# Notebook: an antibody Fv against a GFA family protein

## The target and its site

The target was a GFA family protein from Mesorhizobium, possibly one domain of a longer chain. The family is named for glutathione-dependent formaldehyde-activating enzymes.

Target sequence: MAHDPIDTLGKATRHNMLVKAECSCGNVRYCRSADLMMVYGGGADPLKLKFDCSRCKPQITITLLEVHPEHLPKRLMIHKPMKGPDGKIHWHTERFRG

The binder was an antibody Fv, a VH paired with a VL, each numbered sequentially along its own chain.

Starting design, VH and VL: VH: QVQLQESGPGLVKPSETLSLTCTVSGGSISSGNYWWGWIRQPPGKGLEWIGSIQNYRNTHYNPSLKSRVTISVDTSKNQFSLKMNSMTAADTAVYYCARLKMGLSIDEDKRSYLYFDYWGQGTLVTVSS VL: QSALTQPPSVSGAPGQRVAISCTGSSANTGYRNVFHWYQQLPRTAPKLLIYGDNKRASGVPDRFSGSQSGTSASLVITGLQPEDEADYFCQSDGDNVFIQVFGTGTKVTVL

Co-folded model of the target and the binder:
């Protein structure tokens, strides 16, 4: 109950959490746990997902965030990894509406 | 550190089914962050990916082999397996199991990939009449 | 789906630079493939060298480097050493990210 760690995308989705991936060189993505779950499955640990920067050897920080409108940027953009018609994973950007 | 070990018969008769098992130690096959795959290499030739499995049920297969290949997981034994039907002499090869890891670039829109970060030692399977 | 094409062999003297190309057969002009490289010493399993085009796996010397341009990739070995004599394979995805394709393989000979 209160001590069940959020160590899977399924749990993170039930808690309506965002996954923030941040590169030391300044790139950042905010993802809904549910959107990542559609790619990785509900059993994947969000803190162990592999992100990189294509141009450098960055240090990537992953953070789980609760959705609190008062504590999130008002103009937050969400990045959604989606399987495209070519069968590859594409990032799509949309406005976060809560 | 994760380790993978293939086991199974070294000799298979033509038309029979190959059954190989990969035992994973130093990590959990049910973690969800990895895919688990089979690759083969005929003697003196290159590598051919056979198939992979994620979350003990999401499978993808080489289209050229799909009709005769099944990959499955036994989470209680921390193992995954390959079955390949209708073996012929052309299927003689070293068979490797391996772990795959997915990467997503956060600075480009179309940069996702899977790569093989740990390999088993391989097991030779000979198909002989 | 086509295999990735590599030269069958390349050679160099110790200390020299060698490069191995890896070329896809399909020109997907609006799409960029990501390439990985493996070293296979005689009678051993392949070992990851480079992933994500240009990132070295743990323990890989910095004389190994990777790069990518369009549907092609290159592995470069500078300061060639006798222990670099091995087979090298590239790998990328096929029709989708869950389908894997290996290159034809390149034998590196140290003269």
């Amino acid at each position: 109950m209160a001590h069940d760690p959020i160590d899977t995308l399924g749990k993170a989705t039930r808690h309506n959490m965002l996954v923030k991936a941040e590169c030391s060189c300044g790139n950042v993505r905010y993802c809904r746990s549910a959107d990542l779950m559609m790619v990785y499955g509900g059993g994947a640990d969000p803190l162990k997902l592999k992100f990189d920067c294509s141009r450098c050897k960055p240090q990537i920080t992953i953070t789980l965030l609760e959705v609190h409108p008062e504590h999130l940027p008002k103009r937050l953009m969400i990045h959604k990894p989606m399987k495209g018609p070519d069968g590859k994973i594409h990032w799509h950007t949309e406005r976060f509406r809560g | 550190q994760v380790q993978l070990q293939e086991s199974g018969p070294g000799l298979v008769k033509p038309s029979e089914t190959l059954s190989l098992t990969c035992t994973v130690s130093g990590g959990s096959i049910s973690s969800g962050n990895y895919w688990w795959g089979w690759i083969r290499q005929p003697p003196g030739k290159g590598l051919e990916w056979i198939g992979s499995i994620q979350n003990y049920r999401n499978t993808h297969y080489n289209p050229s082999l799909k009709s005769r290949v099944t990959i499955s997981v036994d989470t209680s034994k921390n193992q995954f397996s390959l079955k390949m039907n209708s073996m012929t002499a052309a299927d003689t090869a070293v068979y490797y199991c391996a772990r795959l890891k997915m990467g997503l670039s956060i600075d480009e829109d179309k940069r996702s990939y899977l790569y093989f970060d740990y390999w088993g030692q391989g097991t030779l399977v000979t198909v002989s009449s | 789906q086509s295999a990735l094409t590599q030269p069958p062999s390349v050679s160099g003297a110790p200390g020299q630079r060698v490069a191995i190309s890896c070329t896809g057969s399909s020109a997907n002009t609006g799409y960029r493939n990501v390439f990985h490289w493996y070293q296979q010493l005689p009678r051993t399993a392949p070992k990851l060298l480079i992933y994500g085009d240009n990132k070295r796996a743990s323990g890989v010397p910095d004389r190994f480097s990777g790069s990518q341009s369009g549907t092609s990739a290159s592995l470069v070995i500078t300061g060639l050493q006798p222990e670099d004599e091995a087979d090298y394979f590239c790998q990328s995805d096929g029709d989708n990210v869950f389908i894997q394709v290996f290159g034809t393989g390149t034998k590196v000979t140290v003269l």

Every complex here was generated by a model, and every binding effect was predicted by scoring those modelled interfaces; nothing was measured.

The site mixed greasy and aromatic residues (target Tyr40, Phe51, Ile89, Trp91) with positive charge (target Arg29, Lys50, Lys88) and a few acids (target Asp45, Asp52). In the starting model, CDR-H3 of VH covered the middle, CDR-H1 and CDR-H2 sat near target Tyr40 and Asp45, and VL leaned on target Lys50 and Lys88. Each step below was made on the running best.

## The VH loops, and VL Tyr51

Step 1 paired two VH changes: asparagine 55 to glutamine in CDR-H2 and serine 105 to leucine in CDR-H3. The Asn55 side chain had hydrogen-bonded to the backbone of target Tyr40, and the Ser105 backbone to target Trp91. Annotation for the pair: predicted affinity-reducing. The running best stayed. The modelled pose was different, with Gln55 only grazing target His3 and Glu66 and Leu105 holding nothing steadily. Both old contacts were gone, but the step cannot say which change mattered more.

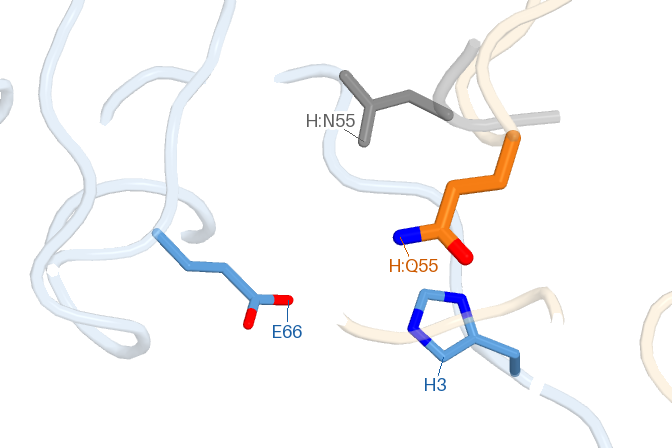
Close-up of VH asparagine 55 to glutamine, old side chain gray, new one orange and target residues His3 and Glu66 blue, with the old binder laid onto the new pose. Throughout, dashed lines are the polar contacts of just the one model drawn; the discussion ignores those that don't recur across predictions.

Step 2 took tryptophan 35 of VH, in CDR-H1, to leucine. Trp35 had packed against target Tyr40. The way I see it, tryptophan 35 to leucine is a large predicted loss for binding, and it was not kept. The model gave no placement of Leu35 to trust. Leucine is smaller and not aromatic, so it probably makes a poorer partner for target Tyr40.

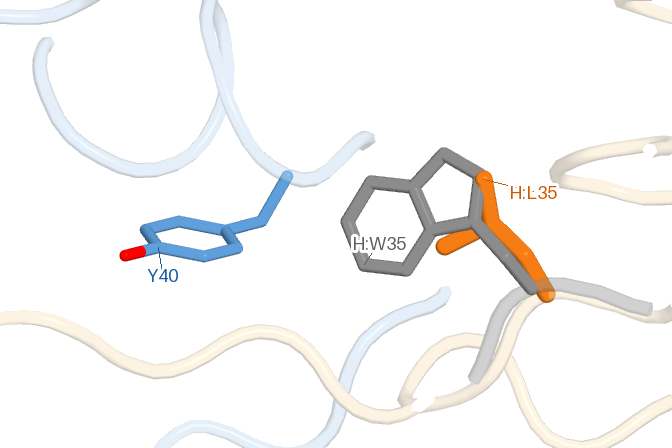
Close-up of VH tryptophan 35 to leucine, with target Tyr40 drawn.

Step 3 changed aspartate 107 of VH, in CDR-H3, to glutamate. Asp107 had packed on target Cys53 and Ser54, and its side chain hydrogen-bonded to both the side chain and the backbone of Ser54. With aspartate 107 to glutamate, the binder was expected to bind less tightly, so the running best stood. Glu107 kept the hydrogen bonds to target Ser54 but lost Cys53, which VH Ile106 now touched. VH Glu108 gained a hydrogen bond to target Thr93, while VH Arg111 came near target Lys88, like charge facing like. The charge of residue 107 was unchanged, so the extra length is the likelier fault.

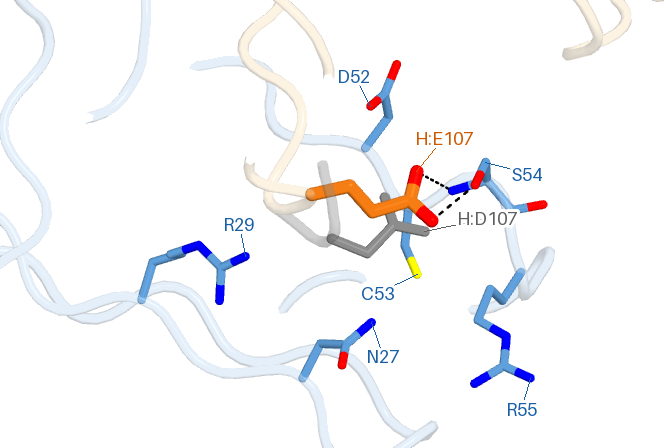
Close-up of VH aspartate 107 to glutamate, with target Asn27, Arg29, Asp52, Cys53, Ser54 and Arg55 drawn.

Step 4 changed tyrosine 113 of VH, also in CDR-H3, to histidine. Tyr113 had packed on target Asp52 and hydrogen-bonded to it. Tyrosine 113 to histidine within the binding region was predicted to disfavor binding to the target, and was dropped. His113 scarcely met Asp52, and VL Lys55 lost its packing there too. VH Arg111 now lay against target Lys88, and VH Ile106 reached Cys53. Histidine is smaller and lacks tyrosine's hydroxyl, which may be why the contact faded.

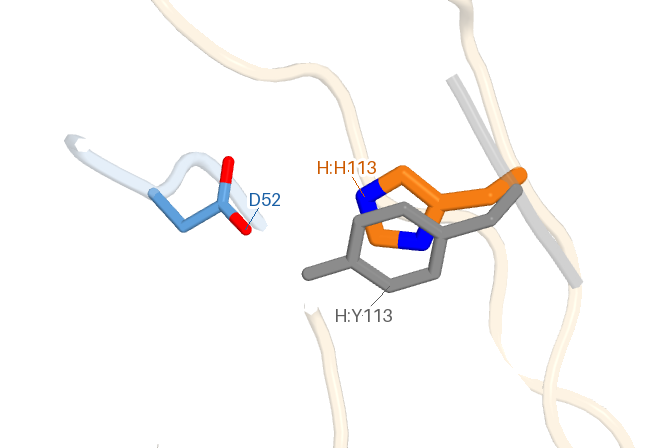
Close-up of VH tyrosine 113 to histidine, with target Asp52 drawn.

Step 5 joined isoleucine 106 to aspartate in CDR-H3 of VH with tyrosine 51 to serine in the VL framework. Ile106 had packed on target Ala21, Asn27, Arg29 and Phe51, with backbone hydrogen bonds to Arg29 and Asp52; Tyr51 had packed on and hydrogen-bonded to target Lys50. Annotation for the pair: strongly affinity-reducing, as predicted. The running best stayed. Neither new residue could be placed reliably. A charged side chain replacing a greasy one beside Phe51 is a plausible cause, but the loss of Tyr51 could be another.

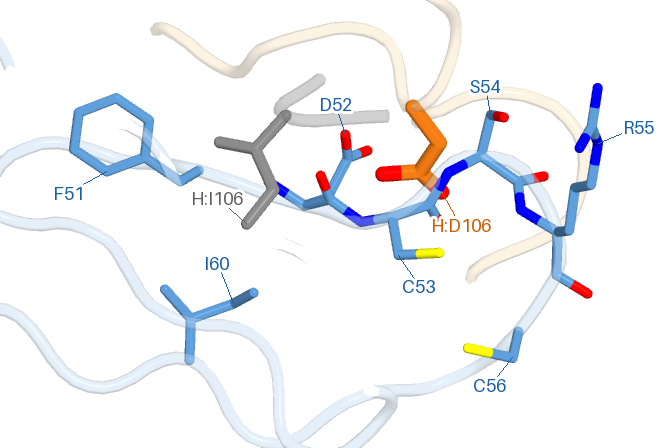
Close-up of VH isoleucine 106 to aspartate, laid onto the earlier design's pose, with target Phe51, Asp52, Cys53, Ser54, Arg55, Cys56 and Ile60 drawn.

Step 6 returned to CDR-H1 with asparagine 33 of VH to glutamine. Asn33 had packed on target Ala44 and Asp45, its side chain hydrogen-bonding to the backbone of Asp45. The way I see it, asparagine 33 to glutamine is a large loss for binding, by prediction, and it was set aside. No dependable pose came with it, so there were no new contacts to read. Glutamine carries the same amide on a longer chain, which suggests a spot sensitive to size.

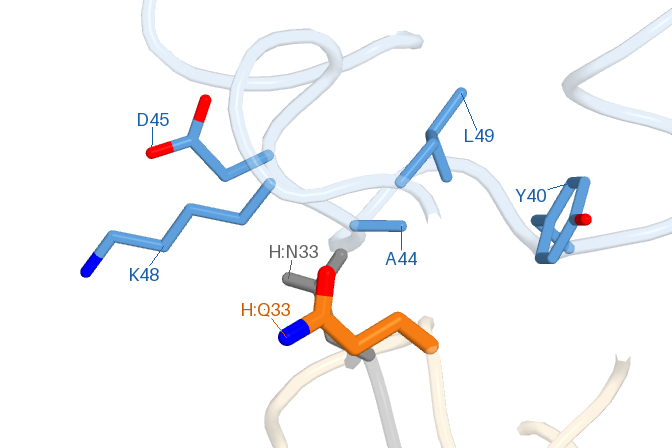
Close-up of VH asparagine 33 to glutamine, with target Tyr40, Ala44, Asp45, Lys48 and Leu49 drawn.

Step 7 tried aspartate 107 of VH again, this time to glutamine. The old residue still held target Ser54 and Cys53 as before. With aspartate 107 to glutamine, the binder was expected to bind far less tightly, and the running best was unchanged. The model was unsure where Gln107 sat. Glutamine is about as long as the glutamate of step 3 but uncharged, so the negative charge probably helps here as well.

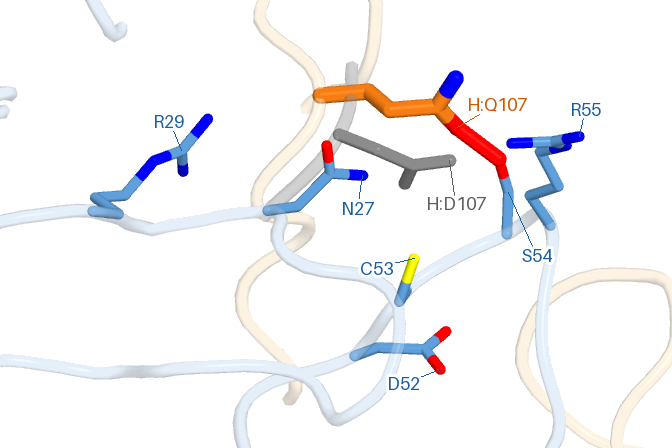
Close-up of VH aspartate 107 to glutamine, with target Asn27, Arg29, Asp52, Cys53, Ser54 and Arg55 drawn.

Step 8 combined asparagine 33 to serine with leucine 104 to aspartate, both in VH. Asn33 had its contacts with target Ala44 and Asp45; Leu104, in CDR-H3, had packed on target Tyr40, Phe51 and Trp91 and paired backbone to backbone with Lys50 and Asp52. Together, the two changes within the binding region were predicted to disfavor binding strongly, and neither was kept. The new side chains had no reliable placement. An acid among aromatic residues looks unfavorable, but the shares of the two changes stay unknown.

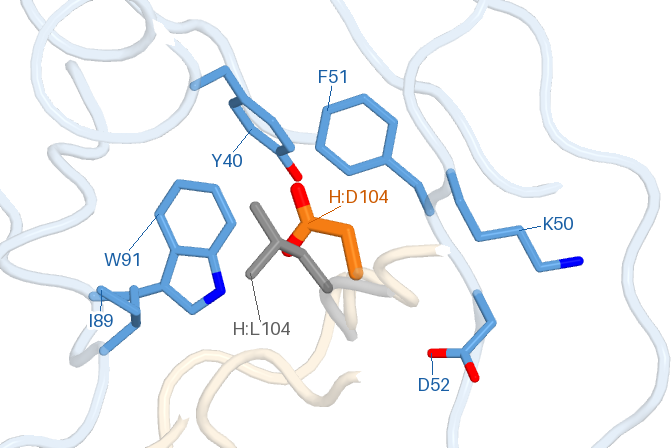
Close-up of VH leucine 104 to aspartate, laid onto the earlier design's pose, with target Tyr40, Lys50, Phe51, Asp52, Ile89 and Trp91 drawn.

## CDR-L2 of VL

Step 9 changed arginine 56 of VL to lysine. Arg56 had sat close to target Lys57, two positive charges side by side. Annotation for arginine 56 to lysine: affinity-enhancing, as predicted. It became the running best. Lys56 made no lasting contact with the target. Elsewhere VH Leu104 gained packing on target Ile89, and VL Asn33 lost its hydrogen bond to target Lys88. Relief from the repulsion at Lys57 is a likely reason.

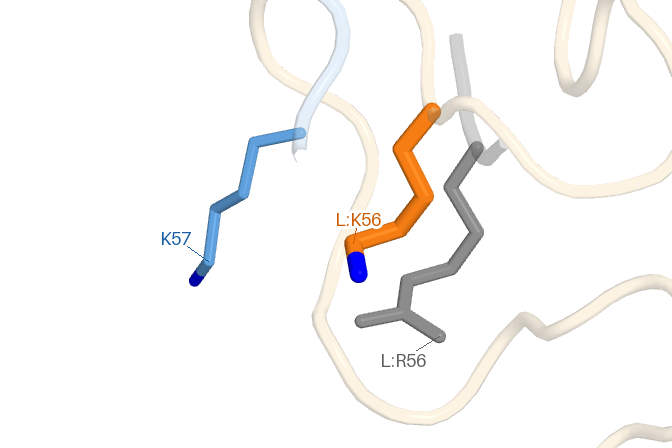
Close-up of VL arginine 56 to lysine, with target Lys57 drawn.

## CDR-H3 and CDR-H1 of VH

Step 10 changed methionine 102 of VH, in CDR-H3, to glutamate. Met102 had packed on target Tyr40. The way I see it, methionine 102 to glutamate is a large predicted loss for binding, and the running best held. The pose was a different one, with Glu102 packing on target Met77 and hydrogen-bonding to His79. A charged side chain probably suits the face of Tyr40 less well than a greasy one.

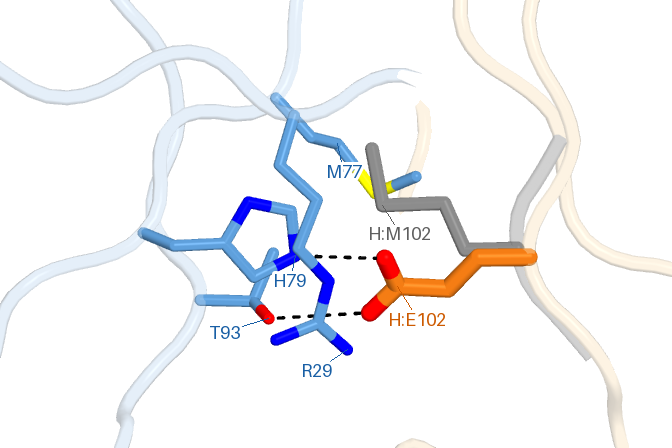
Close-up of VH methionine 102 to glutamate, the old binder laid onto the new pose, with target Arg29, Met77, His79 and Thr93 drawn.

Step 11 changed serine 105 of VH to methionine. Ser105 had touched the target through its backbone, hydrogen-bonded to Trp91. With serine 105 to methionine, the binder was expected to bind far less tightly, and the change was not carried forward. Met105 had no placement worth trusting. The added bulk may be poorly tolerated, in keeping with the leucine of step 1, though that one had company.

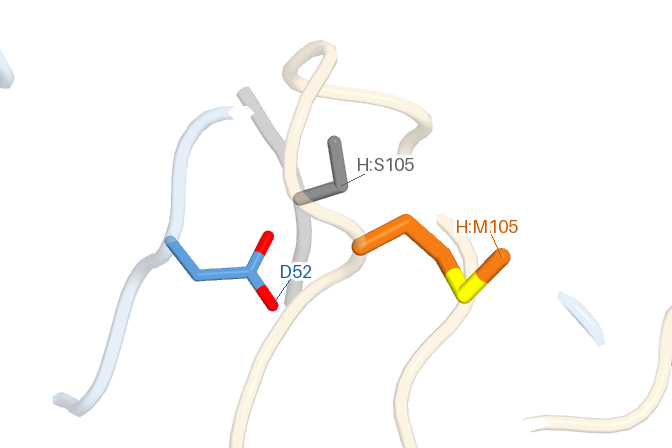
Close-up of VH serine 105 to methionine, laid onto the earlier design's pose, with target Asp52 drawn.

Step 12 changed isoleucine 106 of VH to methionine. In the running best Ile106 packed on target Asn27, Arg29 and Phe51, with backbone hydrogen bonds to Arg29 and Asp52. Isoleucine 106 to methionine within the binding region was predicted to disfavor binding, and the running best stayed. Yet Met106 kept all of those contacts and also reached target Ala21, Cys23, Val28, Asp52 and Ile60. Around it, VH Trp35, Met102 and Arg111 gained contacts with target Tyr40 and Lys88, while VH Leu104 lost Ile89, Ser105 lost Trp91 and Asp107 lost Cys53. Those losses may have outweighed the gains, but the contacts do not settle it.

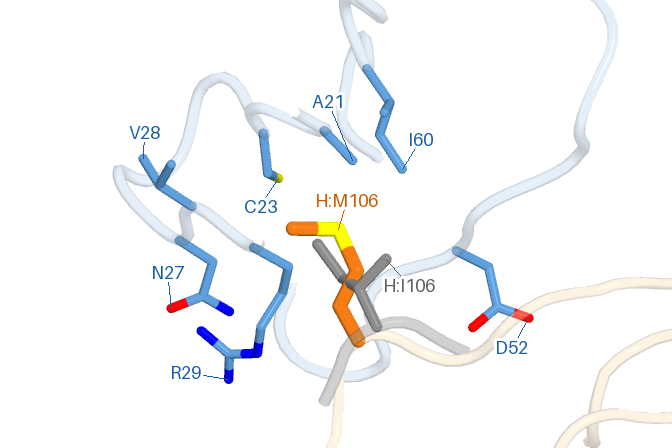
Close-up of VH isoleucine 106 to methionine, with target Ala21, Cys23, Asn27, Val28, Arg29, Asp52 and Ile60 drawn.

Step 13 changed asparagine 33 of VH to arginine. Asn33 still held target Ala44 and Asp45. Annotation for asparagine 33 to arginine: strongly affinity-reducing, again a prediction. It was left out. Arg33 could not be placed with confidence. Its positive charge might have seemed welcome near Asp45, but arginine, like the glutamine of step 6, is longer than asparagine, so size is the likelier problem.

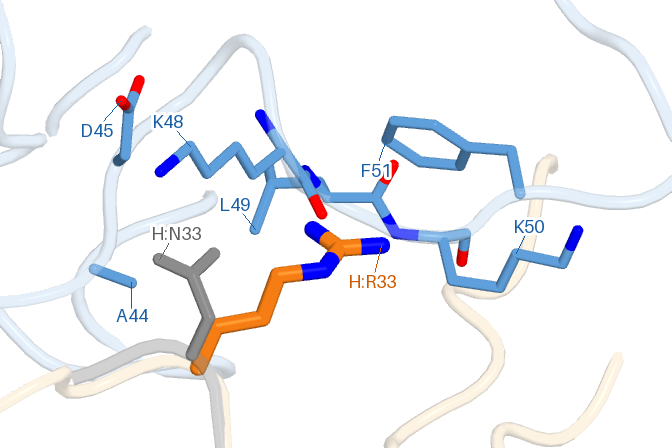
Close-up of VH asparagine 33 to arginine, laid onto the earlier design's pose, with target Ala44, Asp45, Lys48, Leu49, Lys50 and Phe51 drawn.

Step 14 changed lysine 110 of VH, in CDR-H3, to methionine. Lys110 had packed on target His90 and paired backbone to backbone with Ile89. The way I see it, lysine 110 to methionine is a large predicted gain for binding, and it became the running best. Met110 packed on target Arg29, His79 and Trp91. VH Leu104 gained a backbone hydrogen bond to target Tyr40, VL Tyr31 packed on His90, and the VL Gly94 backbone bonded to Lys88. Contacts from VH Leu104 to Ile89, Ser105 to Trp91 and Asp107 to Cys53 were lost. An uncharged, greasy side chain probably suits Trp91 and spares a positively charged surface one more positive charge.

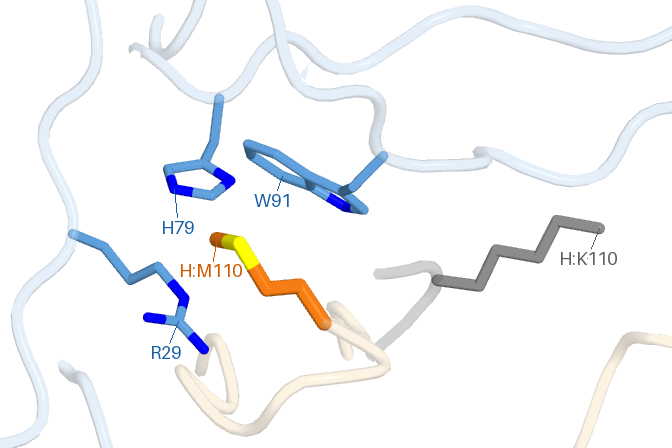
Close-up of VH lysine 110 to methionine, the old binder laid onto the new pose, with target Arg29, His79 and Trp91 drawn.

## CDR-L3 of VL, with CDR-H3 of VH

Step 15 changed glycine 94 of VL, in CDR-L3, to proline. The Gly94 backbone had hydrogen-bonded to target Lys88. With glycine 94 to proline, the binder was expected to bind about as tightly, and the running best stayed as it was. Pro94 made little of Lys88, but neighboring VL Asp95 now formed a salt bridge with it, and the VL Tyr31 side chain hydrogen-bonded to the backbone of target Ile89. The new salt bridge may have offset the lost hydrogen bond.

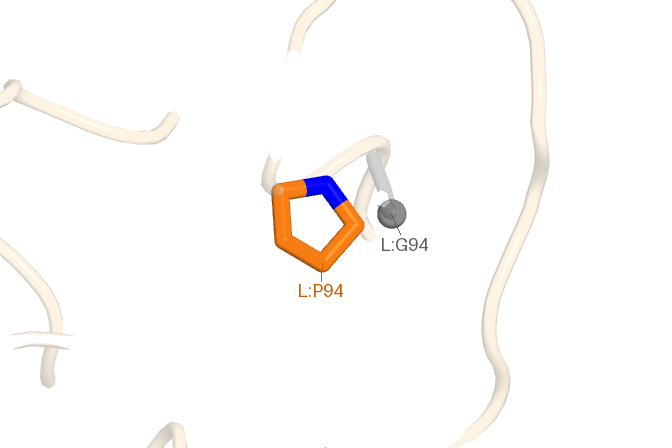
Close-up of VL glycine 94 to proline, with no target residue close enough to be drawn.

Step 16 changed tyrosine 113 of VH to arginine. Tyr113 was still packed on and hydrogen-bonded to target Asp52. Tyrosine 113 to arginine within the binding region was predicted to disfavor binding strongly, and was not kept. The pose shifted and Arg113 found no steady partner. VH Gln54 lost the backbone of target Tyr40, and VH Asp107 lost its hydrogen bonds to Ser54. Opposite charge alone evidently did not hold Asp52 in the model; the lost aromatic ring may matter.

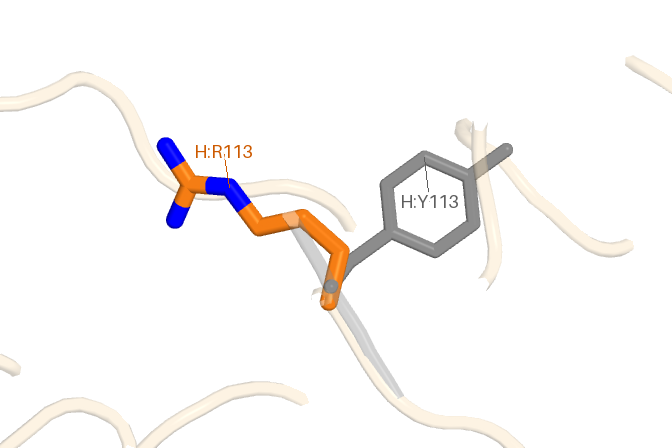
Close-up of VH tyrosine 113 to arginine, the old binder laid onto the new pose, with no target residue close enough to be drawn.

Step 17 joined isoleucine 106 to methionine in VH with aspartate 93 to glutamate in CDR-L3 of VL. Ile106 packed on target Asn27, Arg29 and Phe51, with backbone hydrogen bonds to Arg29 and Asp52; Asp93 had no steady contact in the running best. Annotation for the pair: predicted affinity-enhancing. It became the running best. Met106 spread over target Ala21, Glu22, Val28, Asp52 and Ile60 as well, adding a backbone hydrogen bond to Asn27, and Glu93 formed a salt bridge with target Lys88. VH Leu104 lost its backbone bond to Tyr40, and VH Asp107 its packing on Ser54. Glutamate's longer reach toward Lys88 may have helped, but the pair was not separated. Methionine 106 alone had fared worse in step 12, before Met110 was present.

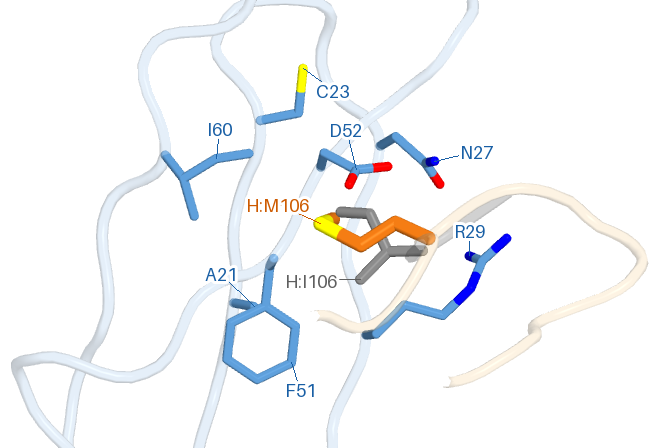
Close-up of VH isoleucine 106 to methionine, with target Ala21, Cys23, Asn27, Arg29, Phe51, Asp52 and Ile60 drawn.

## The assembled design

The last running best was the best overall, predicted to bind far more tightly than the start. It carried methionines 106 and 110 in VH, and glutamate 93 and lysine 56 in VL.

Final design, VH and VL: VH: QVQLQESGPGLVKPSETLSLTCTVSGGSISSGNYWWGWIRQPPGKGLEWIGSIQNYRNTHYNPSLKSRVTISVDTSKNQFSLKMNSMTAADTAVYYCARLKMGLSMDEDMRSYLYFDYWGQGTLVTVSS VL: QSALTQPPSVSGAPGQRVAISCTGSSANTGYRNVFHWYQQLPRTAPKLLIYGDNKKASGVPDRFSGSQSGTSASLVITGLQPEDEADYFCQSEGDNVFIQVFGTGTKVTVL

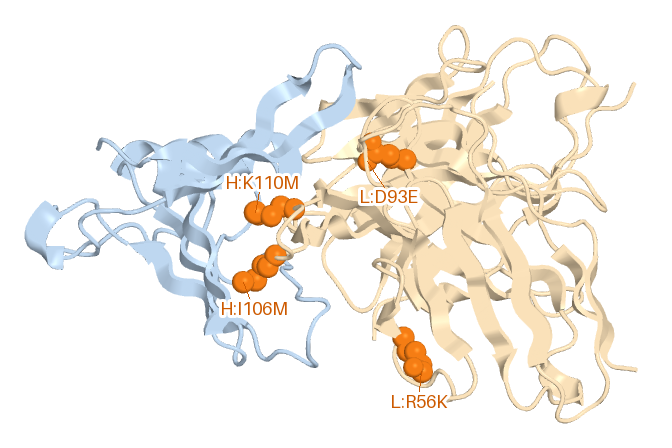
The whole final complex, target pale blue and binder pale orange, with the side chains that differ from the start shown as orange spheres.

## What this target wants from a binder

The predictions favor a greasy CDR-H3 core in VH. Position 102 wants an uncharged, greasy side chain against target Tyr40, and position 110 favors methionine over lysine beside target Trp91. Leucine 104 is best left greasy, though its aspartate was tested only alongside another change. Position 106 also looks greasy, but the choice between isoleucine and methionine seems to depend on the rest of the design.

Around that core, the predictions favor keeping the polar residues exact: asparagine at VH 33 by target Asp45, a short acid at VH 107 by target Ser54, and tyrosine at VH 113 by target Asp52. Tryptophan at VH 35 suits target Tyr40, and a small residue at VH 105 looks safest.

On the VL side, target Lys88 appears to welcome an acid, with glutamate at 93 promising but not isolated, while position 94 tolerated proline. The predictions advise against arginine at VL 56 near target Lys57, bulk at VH 33 or 105, and charge set against the aromatic patch.